Mutational analysis of a minibinder against a cupin domain

A tryptophan, set in a β-strand among other aromatic and charged residues, was the landmark of the site examined here. The target was the (S)-ureidoglycine aminohydrolase cupin domain-containing protein from Hyphomicrobiales, and the binder was a helical design of 71 residues. All structures and outcomes were computed by prediction, and none was measured in an assay.

Target sequence: MPQDNTTETAAKSGVQVIKFGDPANDWHDYGDMPGDRTPGNPIGQHASVWKSTDGRVTVGLWRRDADFGDLLGTGQCFDFVIEGDVTVTDQHGVSHVANSGDLLIYNERDEGSWEQPGPIRKIFIHVRD

Starting binder sequence: GIDFSGLRDASDEEIAARLEAFFDNDDFAALDALMEFVVVERHANGSGAERERSRALVEDFKRDIAPPYLR

The two are predicted to dock like this:
Amino acid sequence: MPQDNTTETAAKSGVQVIKFGDPANDWHDYGDMPGDRTPGNPIGQHASVWKSTDGRVTVGLWRRDADFGDLLGTGQCFDFVIEGDVTVTDQHGVSHVANSGDLLIYNERDEGSWEQPGPIRKIFIHVRD
Amino acid sequence: GIDFSGLRDASDEEIAARLEAFFDNDDFAALDALMEFVVVERHANGSGAERERSRALVEDFKRDIAPPYLR
């Protein structure tokens, strides 16, 4: 009888509950280019919590202290804002405000800007092409 | 961590493919280590142009492949 590893991760069946604040989440730092980091520069964290078998869909957690910067699109993205406020300015110069409980949907792959005056916690879904 | 010294002479195309593979497999520890190797170590003793090319390689990966949430 062959060992059944068809689930790719046999321990993952049924239902998952993800606690945002769980230190066991697989948090990874991100931020400025490696080698450019300076003490005190805000660095966010992300944690992948689910990925489709083909690798195209990622569900993850994201958090970062106050920051202002570029918004780079890499495909279809959905952001559920759990806590905080953000102003996203699209490539056309139009600003959109999202608050705690809001959903951001990015319909274009262009650059824009992201302004968060305080901390953000969000759940993201990213679908690669 | 991970030792990438064997990739010192790898092509930019091979480095880009490995970045994408680590990203697709949620191997973010390896992804971070590879980005650090490419930016900091790969051409540490190289020309300014070589170092700029290595930085551009990682910037292109972040722009084209990585989700916007990494910035």

Each variant was made from, and compared with, the parent sequence, meaning the best design up to that point. Mutations always refer to the binder.

The variant carrying F23E, A66T and L70I was classified as affinity-reducing in the prediction. It placed an acid in helix 1 and two β-branched residues in the C-terminal loop. Neither it nor the starting design could be placed reliably on the target, so no contacts explained the difference.

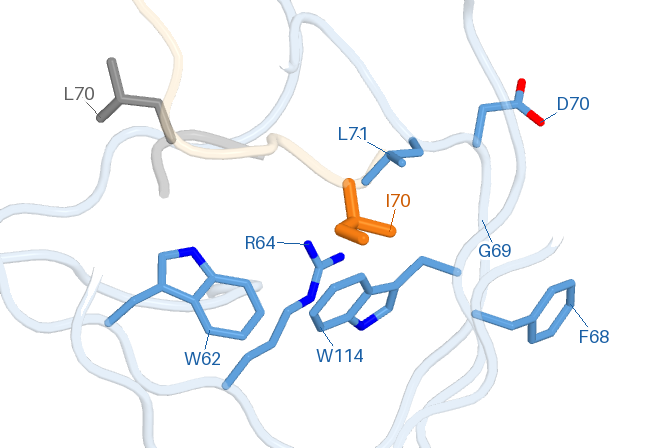
L70I near target W62, R64 and W114, with the old binder laid onto the new pose; in close-ups the old side chain is gray, the new one orange and target residues blue. Here and below, any dashes link polar atoms that lie close in one sampled model; the text goes by what most predictions agree on, which may be fewer bonds.

With P68M, in the C-terminal loop, predicted binding improved. The binder now adopted a well-defined pose, in which M68 lay against target H46 and F124 and its backbone hydrogen-bonded to target W62. Methionine probably offered a flexible, nonpolar reach into this aromatic patch that proline lacked. This variant became the parent sequence.

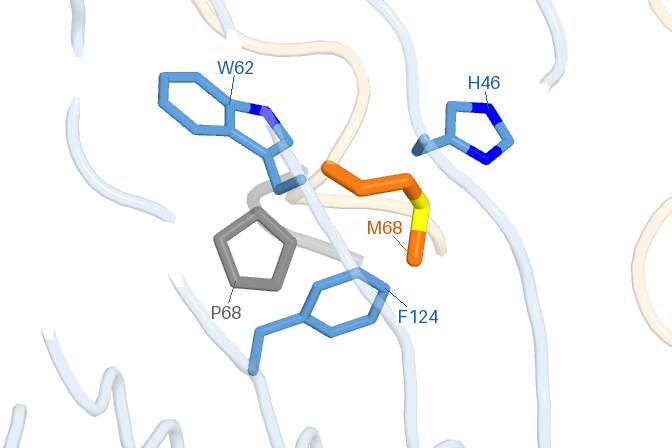
P68M with target H46, W62 and F124, the old binder laid onto the new pose.

The modelled consequence of M68F for complex formation was a loss. Phenylalanine kept the contact with target F124 but gave up those with H46 and W62. Binder D32, E36 and L70 also lost contacts with target H28, P34 and R64, respectively. The rigid ring apparently fitted less well than methionine, so hydrophobicity alone seemed insufficient.

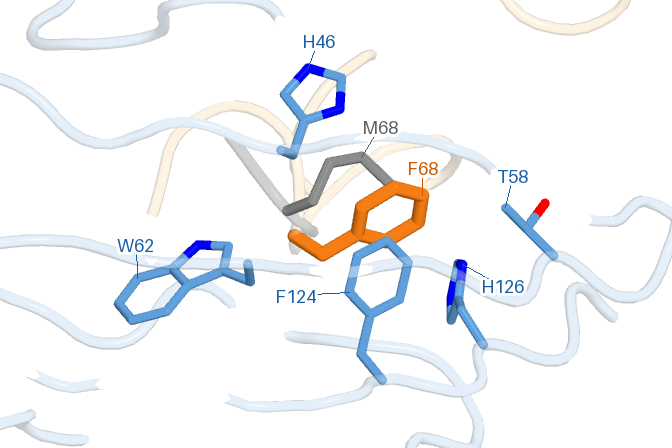
M68F among target H46, W62, F124 and H126.

P67N, one position earlier in the loop, was expected to weaken binding. Proline had rested against target H126, whereas the asparagine variant had no dependable pose. The proline ring may have both supplied a nonpolar surface and restrained the backbone beside binder M68.

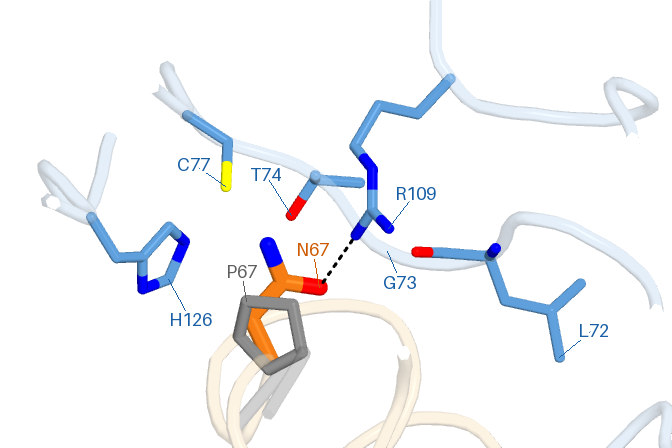
P67N near target G73, T74 and H126.

According to the structural model, D26N, E36S and R71K together decreased binding. Binder loop residue 26 exchanged a salt bridge to target K51 for a hydrogen bond to S48, and the shortened residue 36 in helix 2 only grazed target P34. Binder K71 reached target W62 and W114 and paired with D79, but also approached the like charge of target K122. The salt bridge from binder R55 to target D36 disappeared. These electrostatic costs may have outweighed the new contacts, although no mutation could be blamed individually.

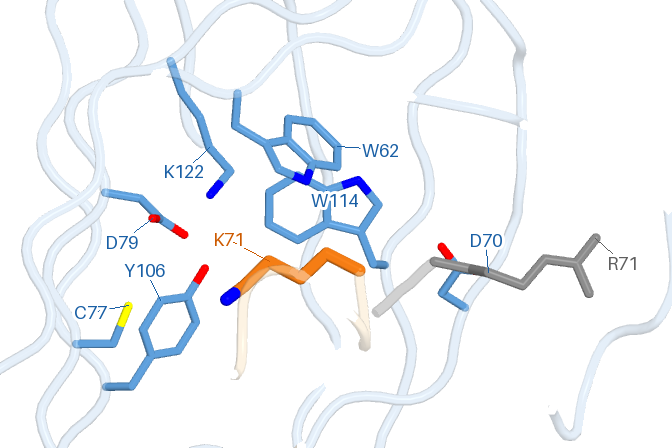
R71K among target W62, D79, W114 and K122.

When the binder carried P67Y, its predicted affinity fell. The packing of proline against target H126 gave way to an uncertain pose, suggesting that a larger aromatic surface could not replace the backbone restraint.

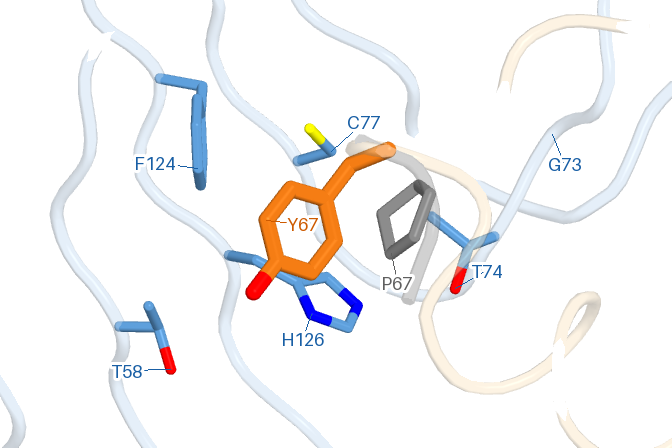
P67Y near target C77, F124 and H126.

The combination of D24K, P67K and L70F was classified by the prediction as strongly affinity-reducing. In the parent sequence, D24 of helix 1 paired with target R128, P67 met target H126, and L70 contacted target R64 and L72. The variant could not be positioned with confidence. Reversing a charge beside an arginine and removing the proline were both plausible causes, but their effects were not separated.

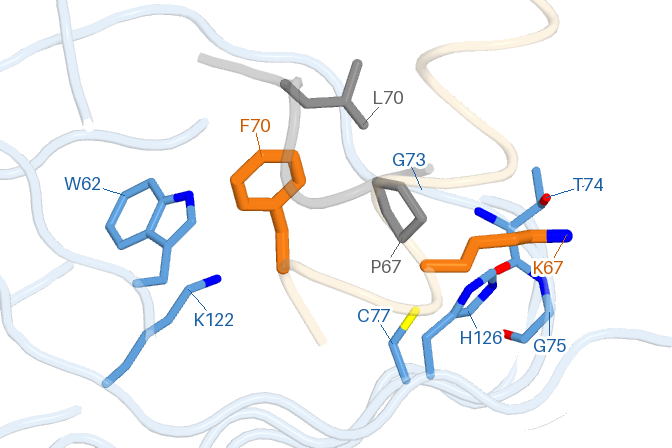
L70F and P67K near target W62, K122 and H126, the variant laid onto the earlier design's pose.

In the case of P67S, computed binding suffered greatly. Where proline had contacted target H126, serine left no reliable complex to inspect. Small polar, amide and aromatic replacements had now each done worse, which pointed to a preference for proline itself.

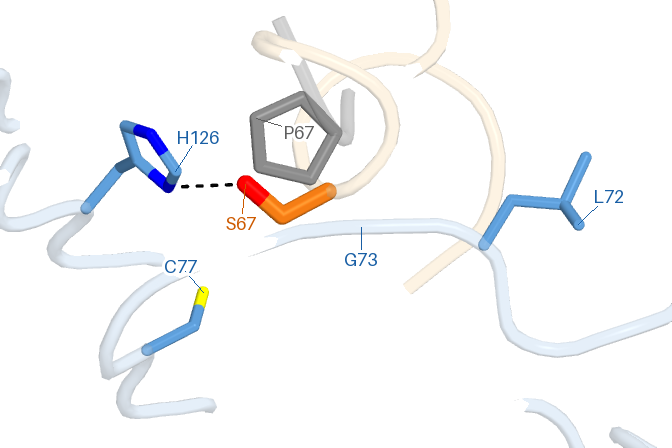
P67S near target L72, G73, C77 and H126.

For Y69N, also in the C-terminal loop, the predicted result was a loss of binding. Tyrosine had hydrogen-bonded to target H28 while lying against Y30 and H46, and without it the pose became uncertain. Asparagine can form hydrogen bonds, but presumably lacked the reach and ring surface to serve both roles.

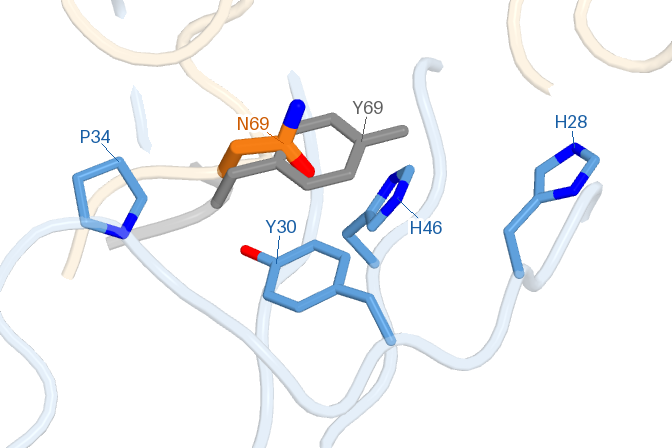
Y69N with target H28, Y30, P34 and H46.

The expectation from the model was that I65Y, in helix 3, left binding about unchanged. Isoleucine had touched target R128 and made a backbone hydrogen bond to H126; tyrosine kept the R128 packing and hydrogen-bonded to that arginine instead. The pose shifted, with binder R71 gaining a salt bridge to target D36 while binder E20 lost its own to target R128. Gains and losses seemed to cancel, and the mutation was not retained.

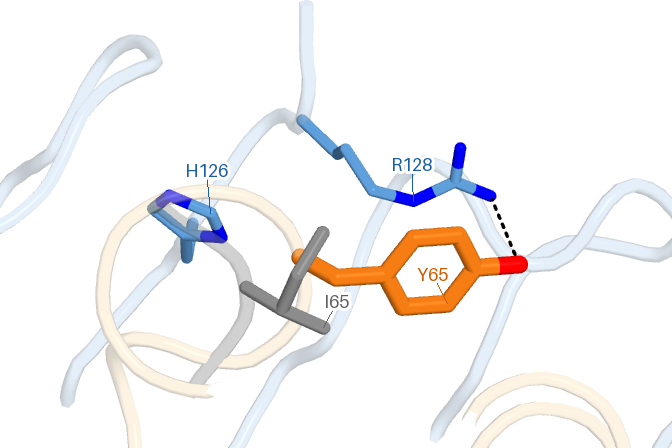
I65Y beside target H126 and R128.

The structural model indicated that D26Q decreased binding. Aspartate, in the loop between helices 1 and 2, had formed a salt bridge with target K51, and the glutamine variant lacked a trustworthy pose. A negative charge therefore seemed useful here, consistent with the earlier variant containing D26N.

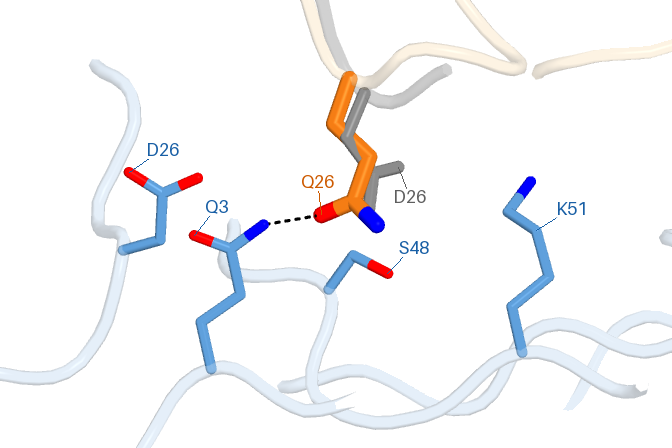
Binder mutation D26Q near target S48 and K51.

With E20Y in helix 1, predicted affinity held roughly steady. Tyrosine still lay against target R128 but could not form the glutamate's salt bridge. Binder F23, D24 and D26 gained packing on target R128, G55 and K51, respectively, while contacts with target P34 and H126 were lost elsewhere. The salt bridge thus appeared replaceable, but the parent sequence kept E20.

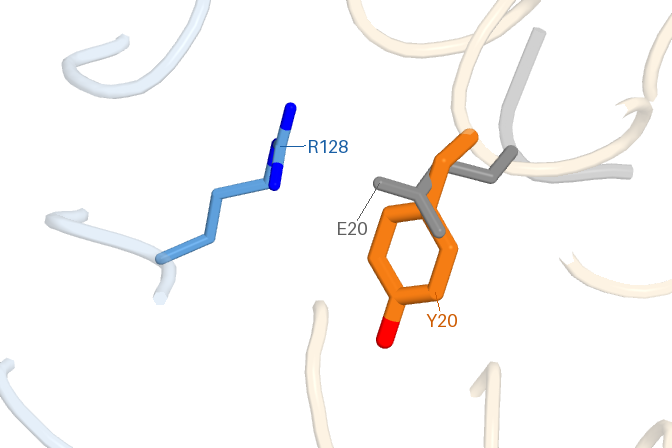
E20Y beside target R128.

R71N, at the C-terminus, was classified as affinity-enhancing in the prediction. Arginine had made only a main-chain hydrogen bond with target D70. Asparagine bonded to the D70 backbone through its side chain, settled against target W114 and used its own backbone to bond to target K122. A compact, neutral amide probably suited this mixed aromatic and charged region better than a long cation. R71N joined P68M in the parent sequence.

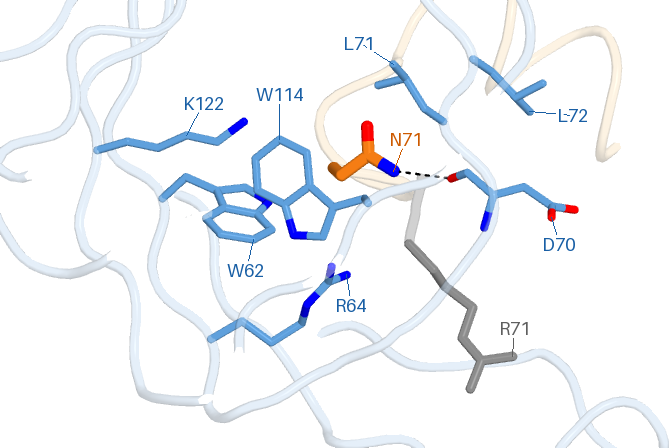
R71N among target D70, W114 and K122, the old binder laid onto the new pose.

As for F23L, F28Y and N71R together, modelled binding suffered badly. Binder residue 23 lost its backbone hydrogen bond to target K51. Residue 28, in helix 2, kept target H28 and H46 but no longer touched S48, and binder D26 lost its hydrogen bond to that serine. Binder R71 made new contacts, including target L71 and Y106, yet lost the bond to D70. Undoing R71N probably contributed, but its share was unknown.

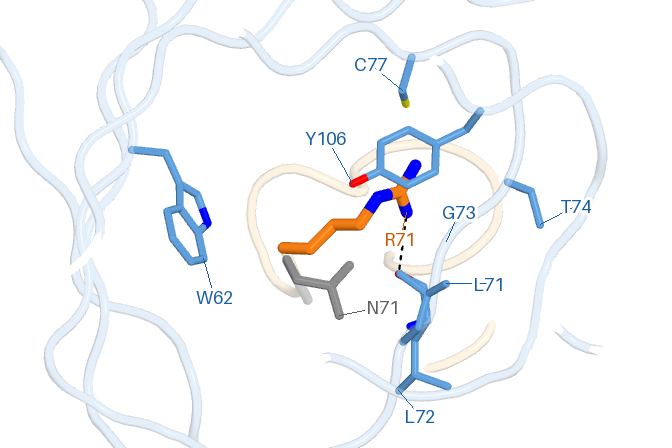
N71R near target W62, L71, C77 and Y106.

E20P was expected to weaken binding sharply. Glutamate had packed and paired with target R128, whereas the proline variant had no well-defined placement. Because tyrosine had been tolerated here without the charge, distortion of helix 1 by proline was a likelier explanation than the missing salt bridge.

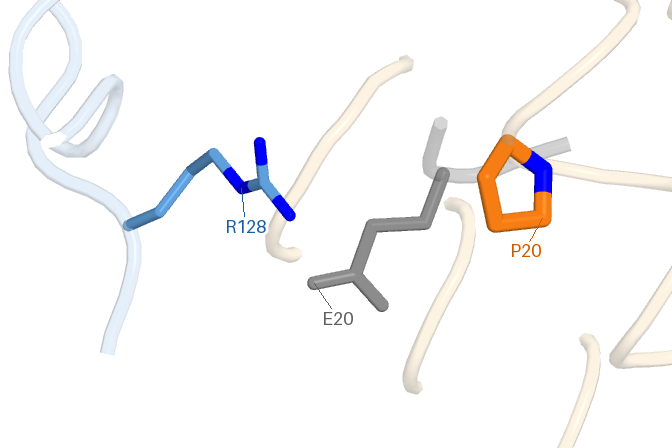
E20P beside target R128.

In the structural model, V40Y, I65E and Y69N greatly decreased binding. In the parent sequence, V40 of helix 2 merely brushed target P34, I65 contacted target H126 and R128, and Y69 engaged target H28, Y30 and H46. No reliable pose remained. Y69N had already been unfavorable alone, while the effects of the added ring and acid were unresolved.

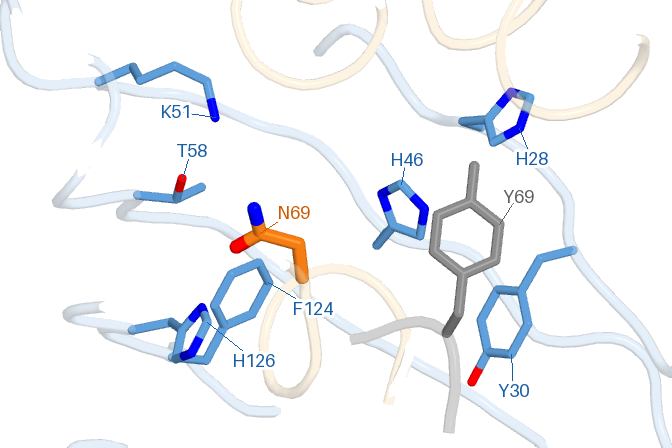
Y69N near target H28, Y30 and H46, the variant laid onto the earlier design's pose.

When the binder carried F23Y, A29D and K62L, its predicted affinity rose markedly. In helix 1, Y23 kept the backbone hydrogen bond to target K51 and added a hydrogen bond to T58 and packing against R128. Binder D29, in helix 2, came just within reach of target H28, and L62, in helix 3, only skimmed target M33, as lysine had. The backbone of binder R63 gained hydrogen bonds with target T74 and G75, although binder E36 and I65 lost some packing. The new hydroxyl offered the most direct explanation, but no variant isolated it. All three mutations entered the parent sequence.

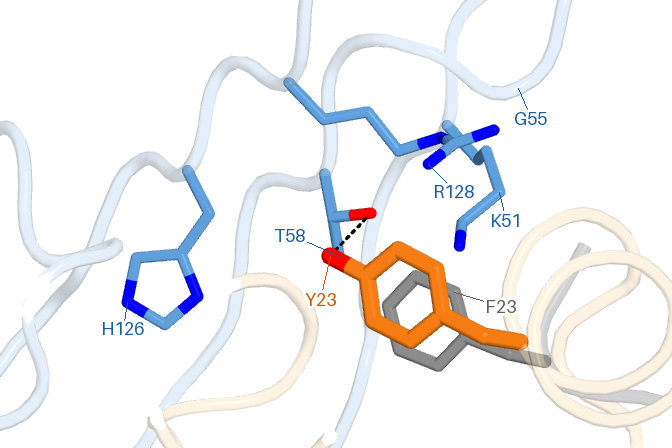
F23Y among target K51, T58 and R128.

The variant with E20D, E59R and N71R received a computed classification of strongly affinity-reducing. The shorter D20 kept the salt bridge to target R128 without the packing, and residue 59 in helix 3 still touched target M33. In the parent sequence, N71 hydrogen-bonded to target D70, L71, G73, Q76 and K122. Arginine traded this network for bonds to target D79 and Y106 and sat near the positive charge of K122, while binder P67 lost contact with target G75 and Q76. This again suggested a poor fit for a long cation, though the other mutations may have contributed.

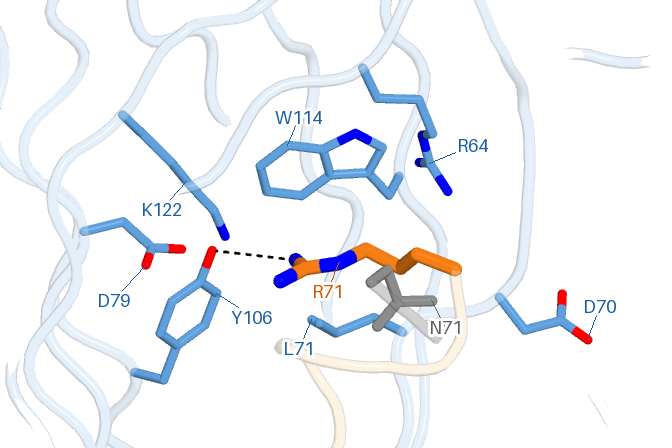
N71R among target D70, D79, W114 and K122, the old binder laid onto the new pose.

The best design overall carried F23Y, A29D, K62L, P68M and R71N. It had a confidently modelled interface and was predicted to bind far better than the starting design.

Final binder sequence: GIDFSGLRDASDEEIAARLEAFYDNDDFDALDALMEFVVVERHANGSGAERERSRALVEDFLRDIAPMYLN

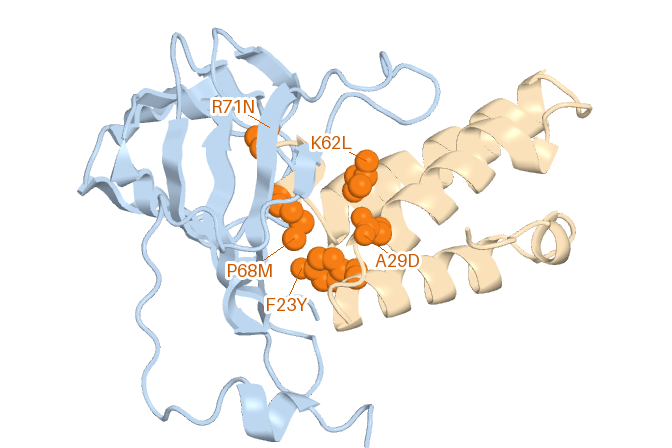
The whole final complex, with the target pale blue, the binder pale orange and side chains that differ from the start as orange spheres.

Taken together, the predictions favored a binder anchored by its C-terminal loop. That loop did best with proline at 67 against target H126, flexible methionine at 68 against target H46 and F124, tyrosine at 69 beside target H28 and Y30, and neutral asparagine at 71 beside target D70 and W114. A second patch paired acids at binder 24 and 26 with target R128 and K51, and placed tyrosine 23 by target T58 and phenylalanine 28 on target H28, H46 and S48; of these positions, only 26 was tested alone. Helix 3 added packing on target M33 and backbone hydrogen bonds to T74 and G75. Binder positions 20 and 65 accepted tyrosine without benefit. The predictions disfavored replacing binder P67, a rigid ring at 68, a short amide at 69, a long cation at 71, loss of the charge at 26, and proline at helical position 20.